Interface edits in a minibinder against the Mtc5 RWD domain

The target is the RWD domain of maintenance of telomere capping protein 5 from Saccharomyces cerevisiae.

Target sequence: EEVSAIGHKFPKVVFEKISVSTRELCLTLNGPWSEENPDDYIFLRISINFPLNYPNKGDPPKFTIEENSNLTMSKRQEILSNLATIGQKYTDSNLYCLEPCIRFVLGEKVSL

Starting binder sequence: NNLTIEEILEIFNSYMRRIDYLKKLDASGLISGKERERTRRELRIARWKAVEALLMFLAKLAQ

Structure prediction before any mutation:
Amino acid sequence: EEVSAIGHKFPKVVFEKISVSTRELCLTLNGPWSEENPDDYIFLRISINFPLNYPNKGDPPKFTIEENSNLTMSKRQEILSNLATIGQKYTDSNLYCLEPCIRFVLGEKVSL
Amino acid sequence: NNLTIEEILEIFNSYMRRIDYLKKLDASGLISGKERERTRRELRIARWKAVEALLMFLAKLAQ
Repeated sequence: EEVSAIGHKFPKVVFEKISVSTRELCLTLNGPWSEENPDDYIFLRISINFPLNYPNKGDPPKFTIEENSNLTMSKRQEILSNLATIGQKYTDSNLYCLEPCIRFVLGEKVSL
Repeated sequence: NNLTIEEILEIFNSYMRRIDYLKKLDASGLISGKERERTRRELRIARWKAVEALLMFLAKLAQ
């Protein structure tokens, strides 16, 4: 019930691939990274692969950027590094990391 | 958390079928206006429900 309300919280996120058999989730967002600078507009598609022990024993998901527009290699590495940090932090405590990772991608403040 | 793996898969598959139906309806050109907006809202909800079922499946396997 409370978890089902999360879909209303993230209207800008489209879940394009949702697979039990490959334990994969692919999300897409389309829009400005920051309202401050329209040139920071991003098309971003991220694949998330969940390991067998997720969210337990410090076993975080693996993140890859499948498509993007106008991201530098440095920005791609920054995004992936931050997602890995969030994933590790939460799974070290046996906590699900999906919501905080989505919030980070949307530009919301996430405690690292 | 009283659900079995099979029950979770049934829920997941049900929402995946609903997602497929709603995508086809939206693409069909047969709906417009408020019906289109309602369909797109229902699609967003169905996708998230499928994600919830995926997460429940993962949690069940981790036990």

All structures and outcomes here are computed predictions, plausible but untested by experiment.

The first candidate changes the binder's glutamate 52 to tryptophan, and predicted affinity is compromised. Glu52, on helix 2, rests against target Val3, whereas with tryptophan the binder cannot be placed reliably. The indole may be too bulky for this spot. The starting design remains the parent sequence.

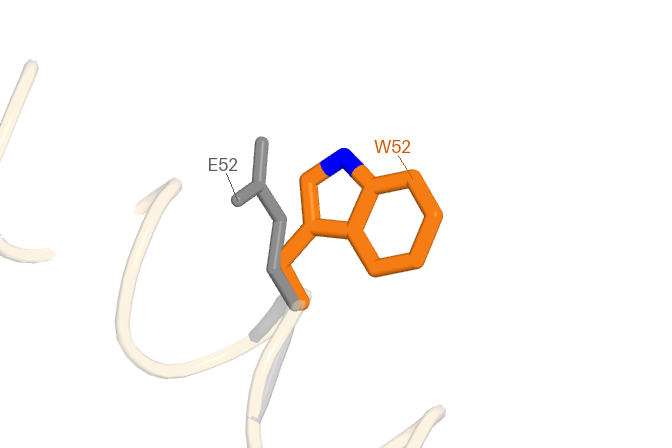
Glutamate 52 to tryptophan, with the old binder overlaid on the new pose, the old side chain gray and the new orange; target residues, blue when shown, are too distant to draw. Throughout, dashed lines are the polar contacts of just the one model drawn; a bond that most other predictions lack is treated as absent in the text.

For the binder carrying phenylalanine 12 to tryptophan, tryptophan 48 to phenylalanine and leucine 54 to serine, modelled association is strongly disfavored relative to the parent sequence. Phe12 on helix 1 and Leu54 on helix 2 originally share target Ile18 and Val20, while binder Trp48 covers target Ile6, Gly7, Phe15 and Ile102. No dependable complex emerges. Disturbing both hydrophobic patches may be too much, though no single edit can be blamed.

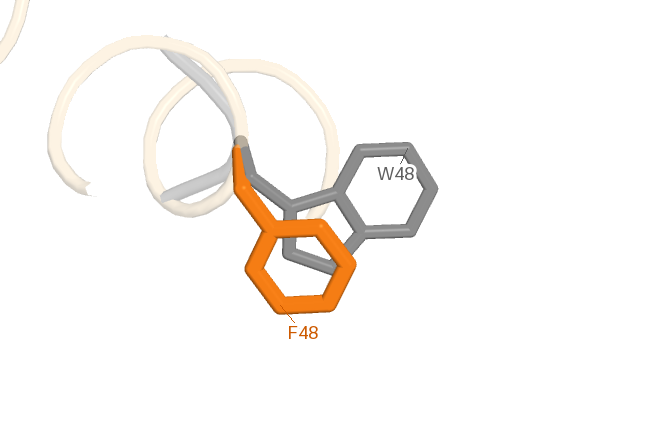
Tryptophan 48 to phenylalanine, with the old binder overlaid on the new pose and no target residue within drawing range.

Changing tryptophan 48 to tyrosine produces essentially unaltered predicted binding. The phenol keeps target Gly7 but trades Ile6, Phe15 and Ile102 for Ala5 and His8, hydrogen bonding to the histidine. Binder Arg44 also gains a hydrogen bond to the target's Gly7 backbone. Polar contacts plausibly offset the lost burial, and the parent sequence stays.

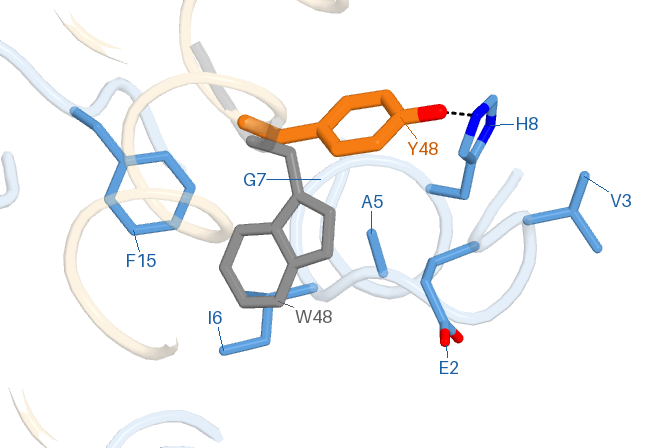
Tryptophan 48 to tyrosine, with target residues including Ala5, Ile6, Gly7, His8 and Phe15.

Together, lysine 49 to asparagine, phenylalanine 57 to tyrosine and leucine 58 to phenylalanine leave a far stronger predicted binder. These helix 2 positions keep their target partners: 49 grazes Ser4, 57 lies on Val20, and 58 sits against Arg23 and Phe50. Elsewhere, binder Met16 and Arg47 gain target Ile18, and binder Ala59 reaches target Tyr96, while binder Leu9 and Leu54 lose some packing. A ring at 58 may suit its arginine and aromatic neighbors, but its contribution is not isolated. All three edits enter the parent sequence.

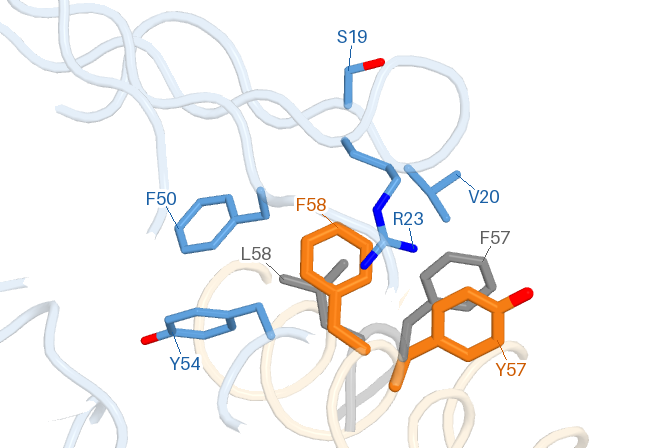
Leucine 58 to phenylalanine and phenylalanine 57 to tyrosine, with target Ser19, Val20, Arg23, Phe50 and Tyr54.

Introduced into this binder, alanine 50 to tyrosine gives a severely compromised computed affinity. The alanine, on helix 2, only brushes target Ile18, and the tyrosine version finds no convincing placement. Light contact need not mean spare room: there is probably space for a methyl group and little more. Ala50 stays.

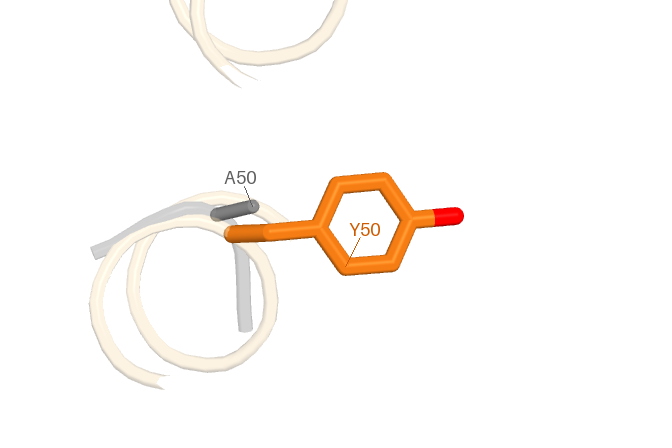
Alanine 50 to tyrosine, with the old binder superposed on the new pose and no target residue near enough to show.

With asparagine 13 to serine, leucine 30 to glutamate and tryptophan 48 to phenylalanine, predicted association is heavily disfavored. Binder positions 13, on helix 1, and 30, in the loop, make no lasting target contact before or after. Trp48 in the parent sequence reaches target Ile6, Gly7, Phe10, Val13, Phe15 and Ile102. Phenylalanine keeps Ile6 and Gly7 but otherwise shifts to target Val3 and Ser4, and binder Glu52 approaches the like charge of target Glu1. Leaving the hydrophobic pocket could explain the loss, although the other edits may contribute. None is kept.

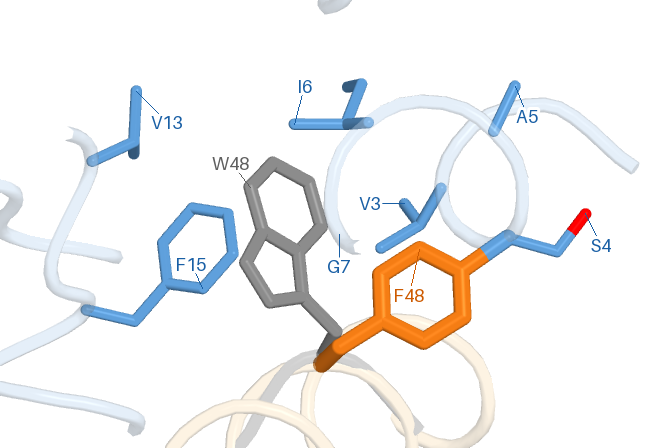
Tryptophan 48 to phenylalanine, with target Val3 through Gly7, Val13 and Phe15.

Pairing tryptophan 48 to glycine with glutamate 52 to threonine produces roughly unaltered modelled binding. Glycine only skims the pocket that the indole filled. Thr52 keeps target Val3 and hydrogen bonds to the backbone of target Ser4, while binder Ile45, Val51 and Leu55 pick up target His8, Ile6 and Tyr96, respectively. These scattered gains may compensate for the missing ring. The parent sequence is unchanged.

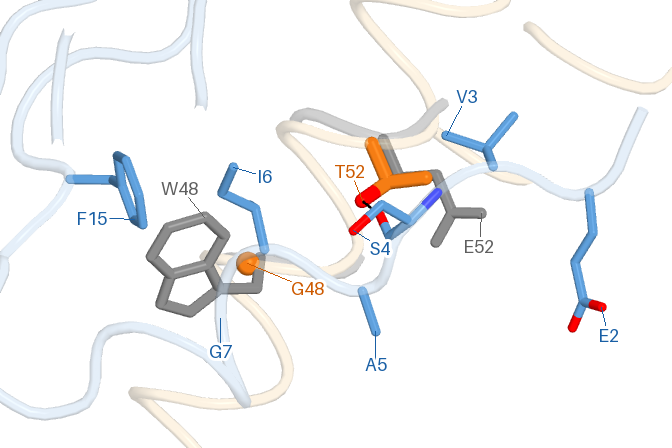
Tryptophan 48 to glycine and glutamate 52 to threonine, with target Glu2 through Gly7 and Phe15.

Combining tryptophan 48 to glycine with glutamate 52 to valine leaves an about equally good predicted binder. Glycine again gives up most of the pocket, while Val52 adds target Ile6 to the existing Val3 contact. Valine has no hydroxyl, which suggests that a compact branched side chain serves here without one. The parent sequence again stays.

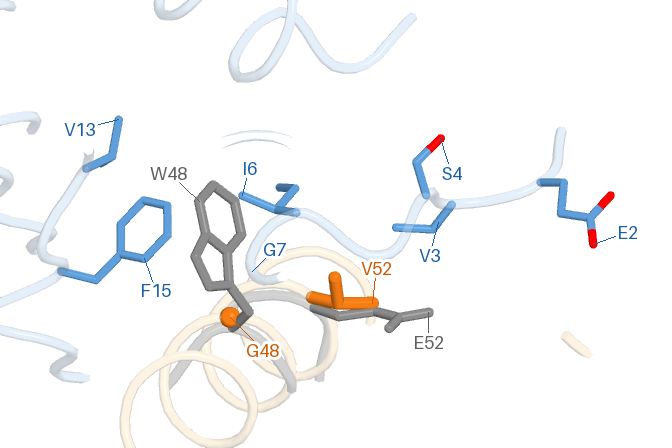
Tryptophan 48 to glycine and glutamate 52 to valine, with target residues including Val3, Ile6, Gly7 and Phe15.

The edit of tyrosine 21 to glutamate gives a slightly improved predicted affinity. This helix 1 position has no persistent target contact with either side chain. Binder Leu55 gains target Tyr96, but the contacts do not explain how the edit would cause that. Glu21 is carried forward.

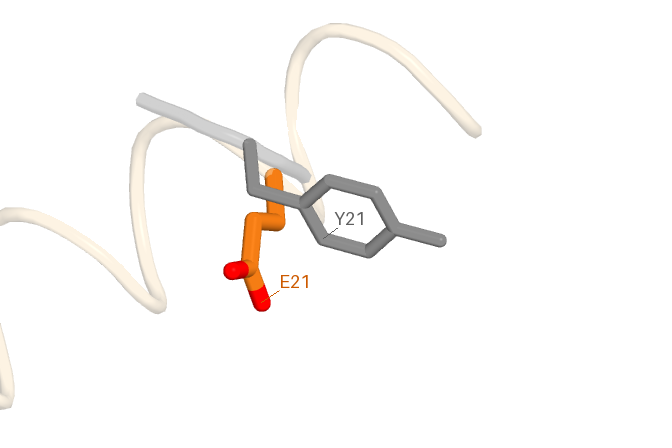
Tyrosine 21 to glutamate, with no target residue close enough to draw.

For the candidate carrying isoleucine 19 to tyrosine and phenylalanine 58 to tryptophan, computed association is disfavored. Position 19 on helix 1 loses its faint contact with target Ile18, and Trp58 retains target Arg23 and Phe50. Despite some gains elsewhere, binder Trp48, Leu54 and Leu55 lose target Ile102, Leu25 and Tyr96, respectively. Either larger ring might nudge helix 2 out of its seat, and neither is kept.

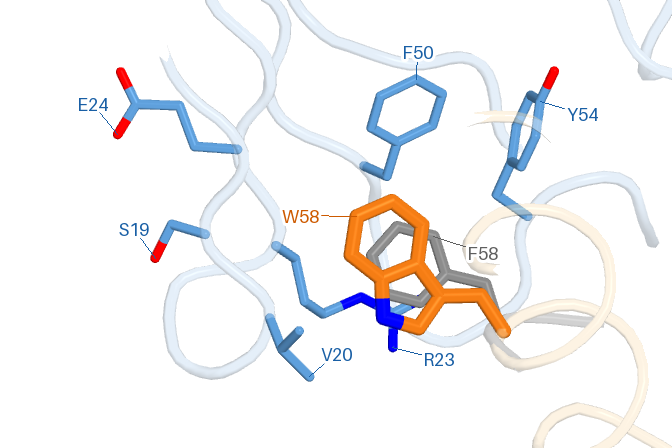
Phenylalanine 58 to tryptophan, with target residues including Val20, Arg23, Phe50 and Tyr54.

Changing leucine 61 to glutamate produces weaker predicted binding. Leu61, near the end of helix 2, only grazes target Arg23, whereas glutamate forms a salt bridge with it. Exposed ion pairs often fail to repay the cost of shedding water, and glutamate is poorly suited to a helix's C-terminal end, so either effect may apply. Leucine stays.

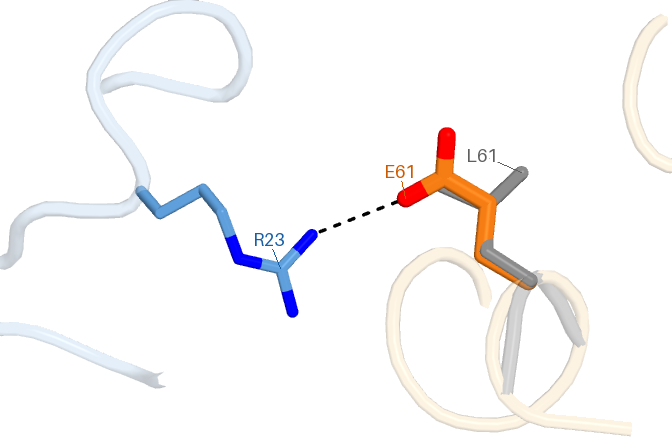
Leucine 61 to glutamate, with target Arg23.

The edit of leucine 54 to phenylalanine leaves a far weaker binder in the prediction. Leucine sits on target Val20 and Leu25, and the ring additionally reaches target Ile18, Ser19, Arg23, Glu24 and Phe50. Binder Arg47 meanwhile loses target Ile18. The extra neighbors probably reflect crowding in a site sized for leucine, and the edit is dropped.

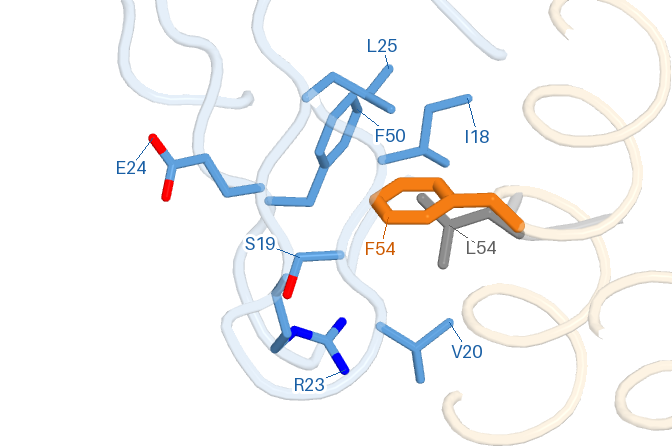
Leucine 54 to phenylalanine, with target Ile18 through Val20, Arg23 through Leu25, and Phe50.

Introduced together, glutamate 52 to valine and methionine 56 to lysine give an improved predicted affinity. Both helix 2 positions keep their partners, 52 against target Val3 and 56 just reaching target Tyr96, while binder Leu54 loses target Leu25. Valine plausibly matches its nonpolar partner better and removes a negative charge near the target's acidic N-terminus, though the credit cannot be divided between the edits. Both join the parent sequence.

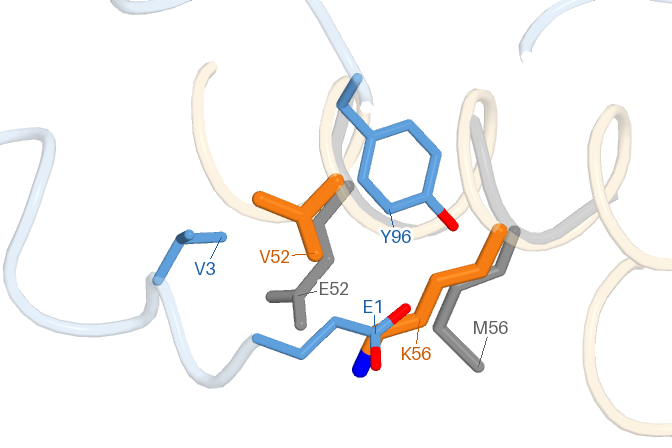
Glutamate 52 to valine and methionine 56 to lysine, with target Glu1, Val3 and Tyr96.

With isoleucine 5 to alanine, tryptophan 48 to alanine and leucine 61 to glutamate, modelled association is disfavored. Position 5 on helix 1 stays off the interface. Ala48 retains only target Phe15 from the tryptophan's pocket, and Glu61 loses leucine's light touch on target Arg23, this time forming no salt bridge. Binder Arg47 also loses its hydrogen bond to the target's Phe15 backbone. The emptied pocket may matter, but Glu61 is already unfavorable alone. The parent sequence stands.

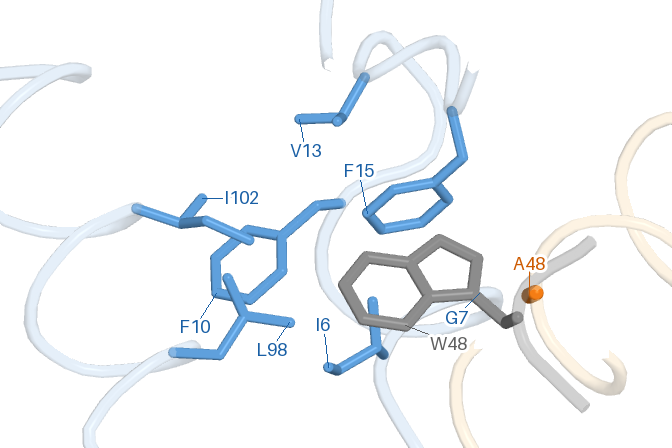
Tryptophan 48 to alanine, with target Ile6, Gly7, Phe10, Val13, Phe15, Leu98 and Ile102.

Changing leucine 54 to isoleucine produces weaker computed binding. Leucine here rests on target Val20, and isoleucine adds target Ile18 and Ser19. However, binder Arg47, Trp48 and Ala59 lose packing against target Phe15, Val13 and Pro55, respectively. Branching closer to the backbone may shift the helix even at equal side-chain volume. Leu54 is retained.

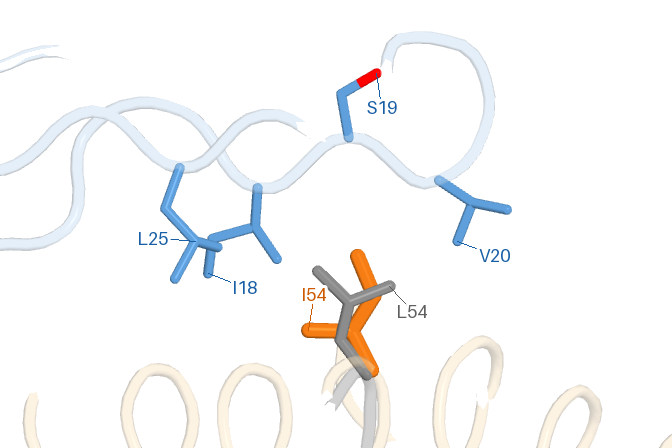
Leucine 54 to isoleucine, with target Ile18, Ser19, Val20 and Leu25.

The best design overall carries Glu21, Asn49, Val52, Lys56, Tyr57 and Phe58, and is predicted to bind far better than the start, with a confidently modelled interface.

Final binder sequence: NNLTIEEILEIFNSYMRRIDELKKLDASGLISGKERERTRRELRIARWNAVVALLKYFAKLAQ

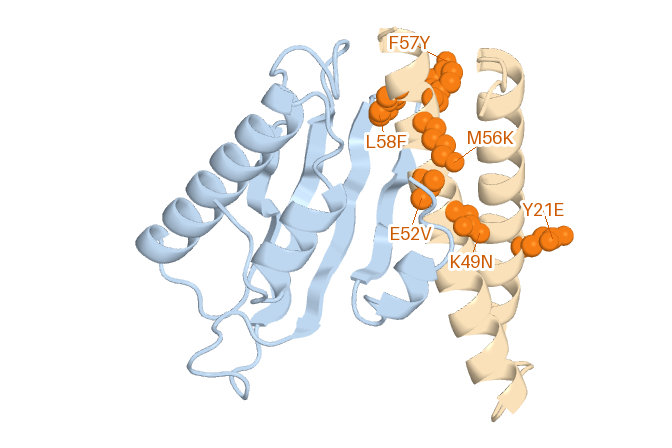
The whole final complex, with the target pale blue, the binder pale orange and side chains that differ from the start as orange spheres.

The predictions favor a closely fitted, mostly hydrophobic face on binder helix 2. Trp48 fills the pocket around target Ile6, Phe10, Val13, Phe15 and Ile102, although tyrosine, or glycine paired with threonine or valine at 52, does about as well where tried. Binder Arg44 and Arg47 hydrogen bond to the target backbone at Gly7 and Phe15. The target's nonpolar patch of Ile18, Val20 and Leu25 takes binder Val51, Leu54 and Tyr57, supported by Phe12 and Met16 from helix 1. Binder Leu55 and Ala59 cover the area around target Tyr96. The favored combinations also put valine at 52 against target Val3 and phenylalanine at 58 against target Arg23 and Phe50.

The predictions argue against bulky rings at binder positions 50, 52 and 54, isoleucine at 54 and glutamate at 61. Phenylalanine or alanine at 48 and tryptophan at 58 are suspect too, though seen only alongside other edits. On this surface, a side chain of the fitting size and shape appears to be worth more than added contacts.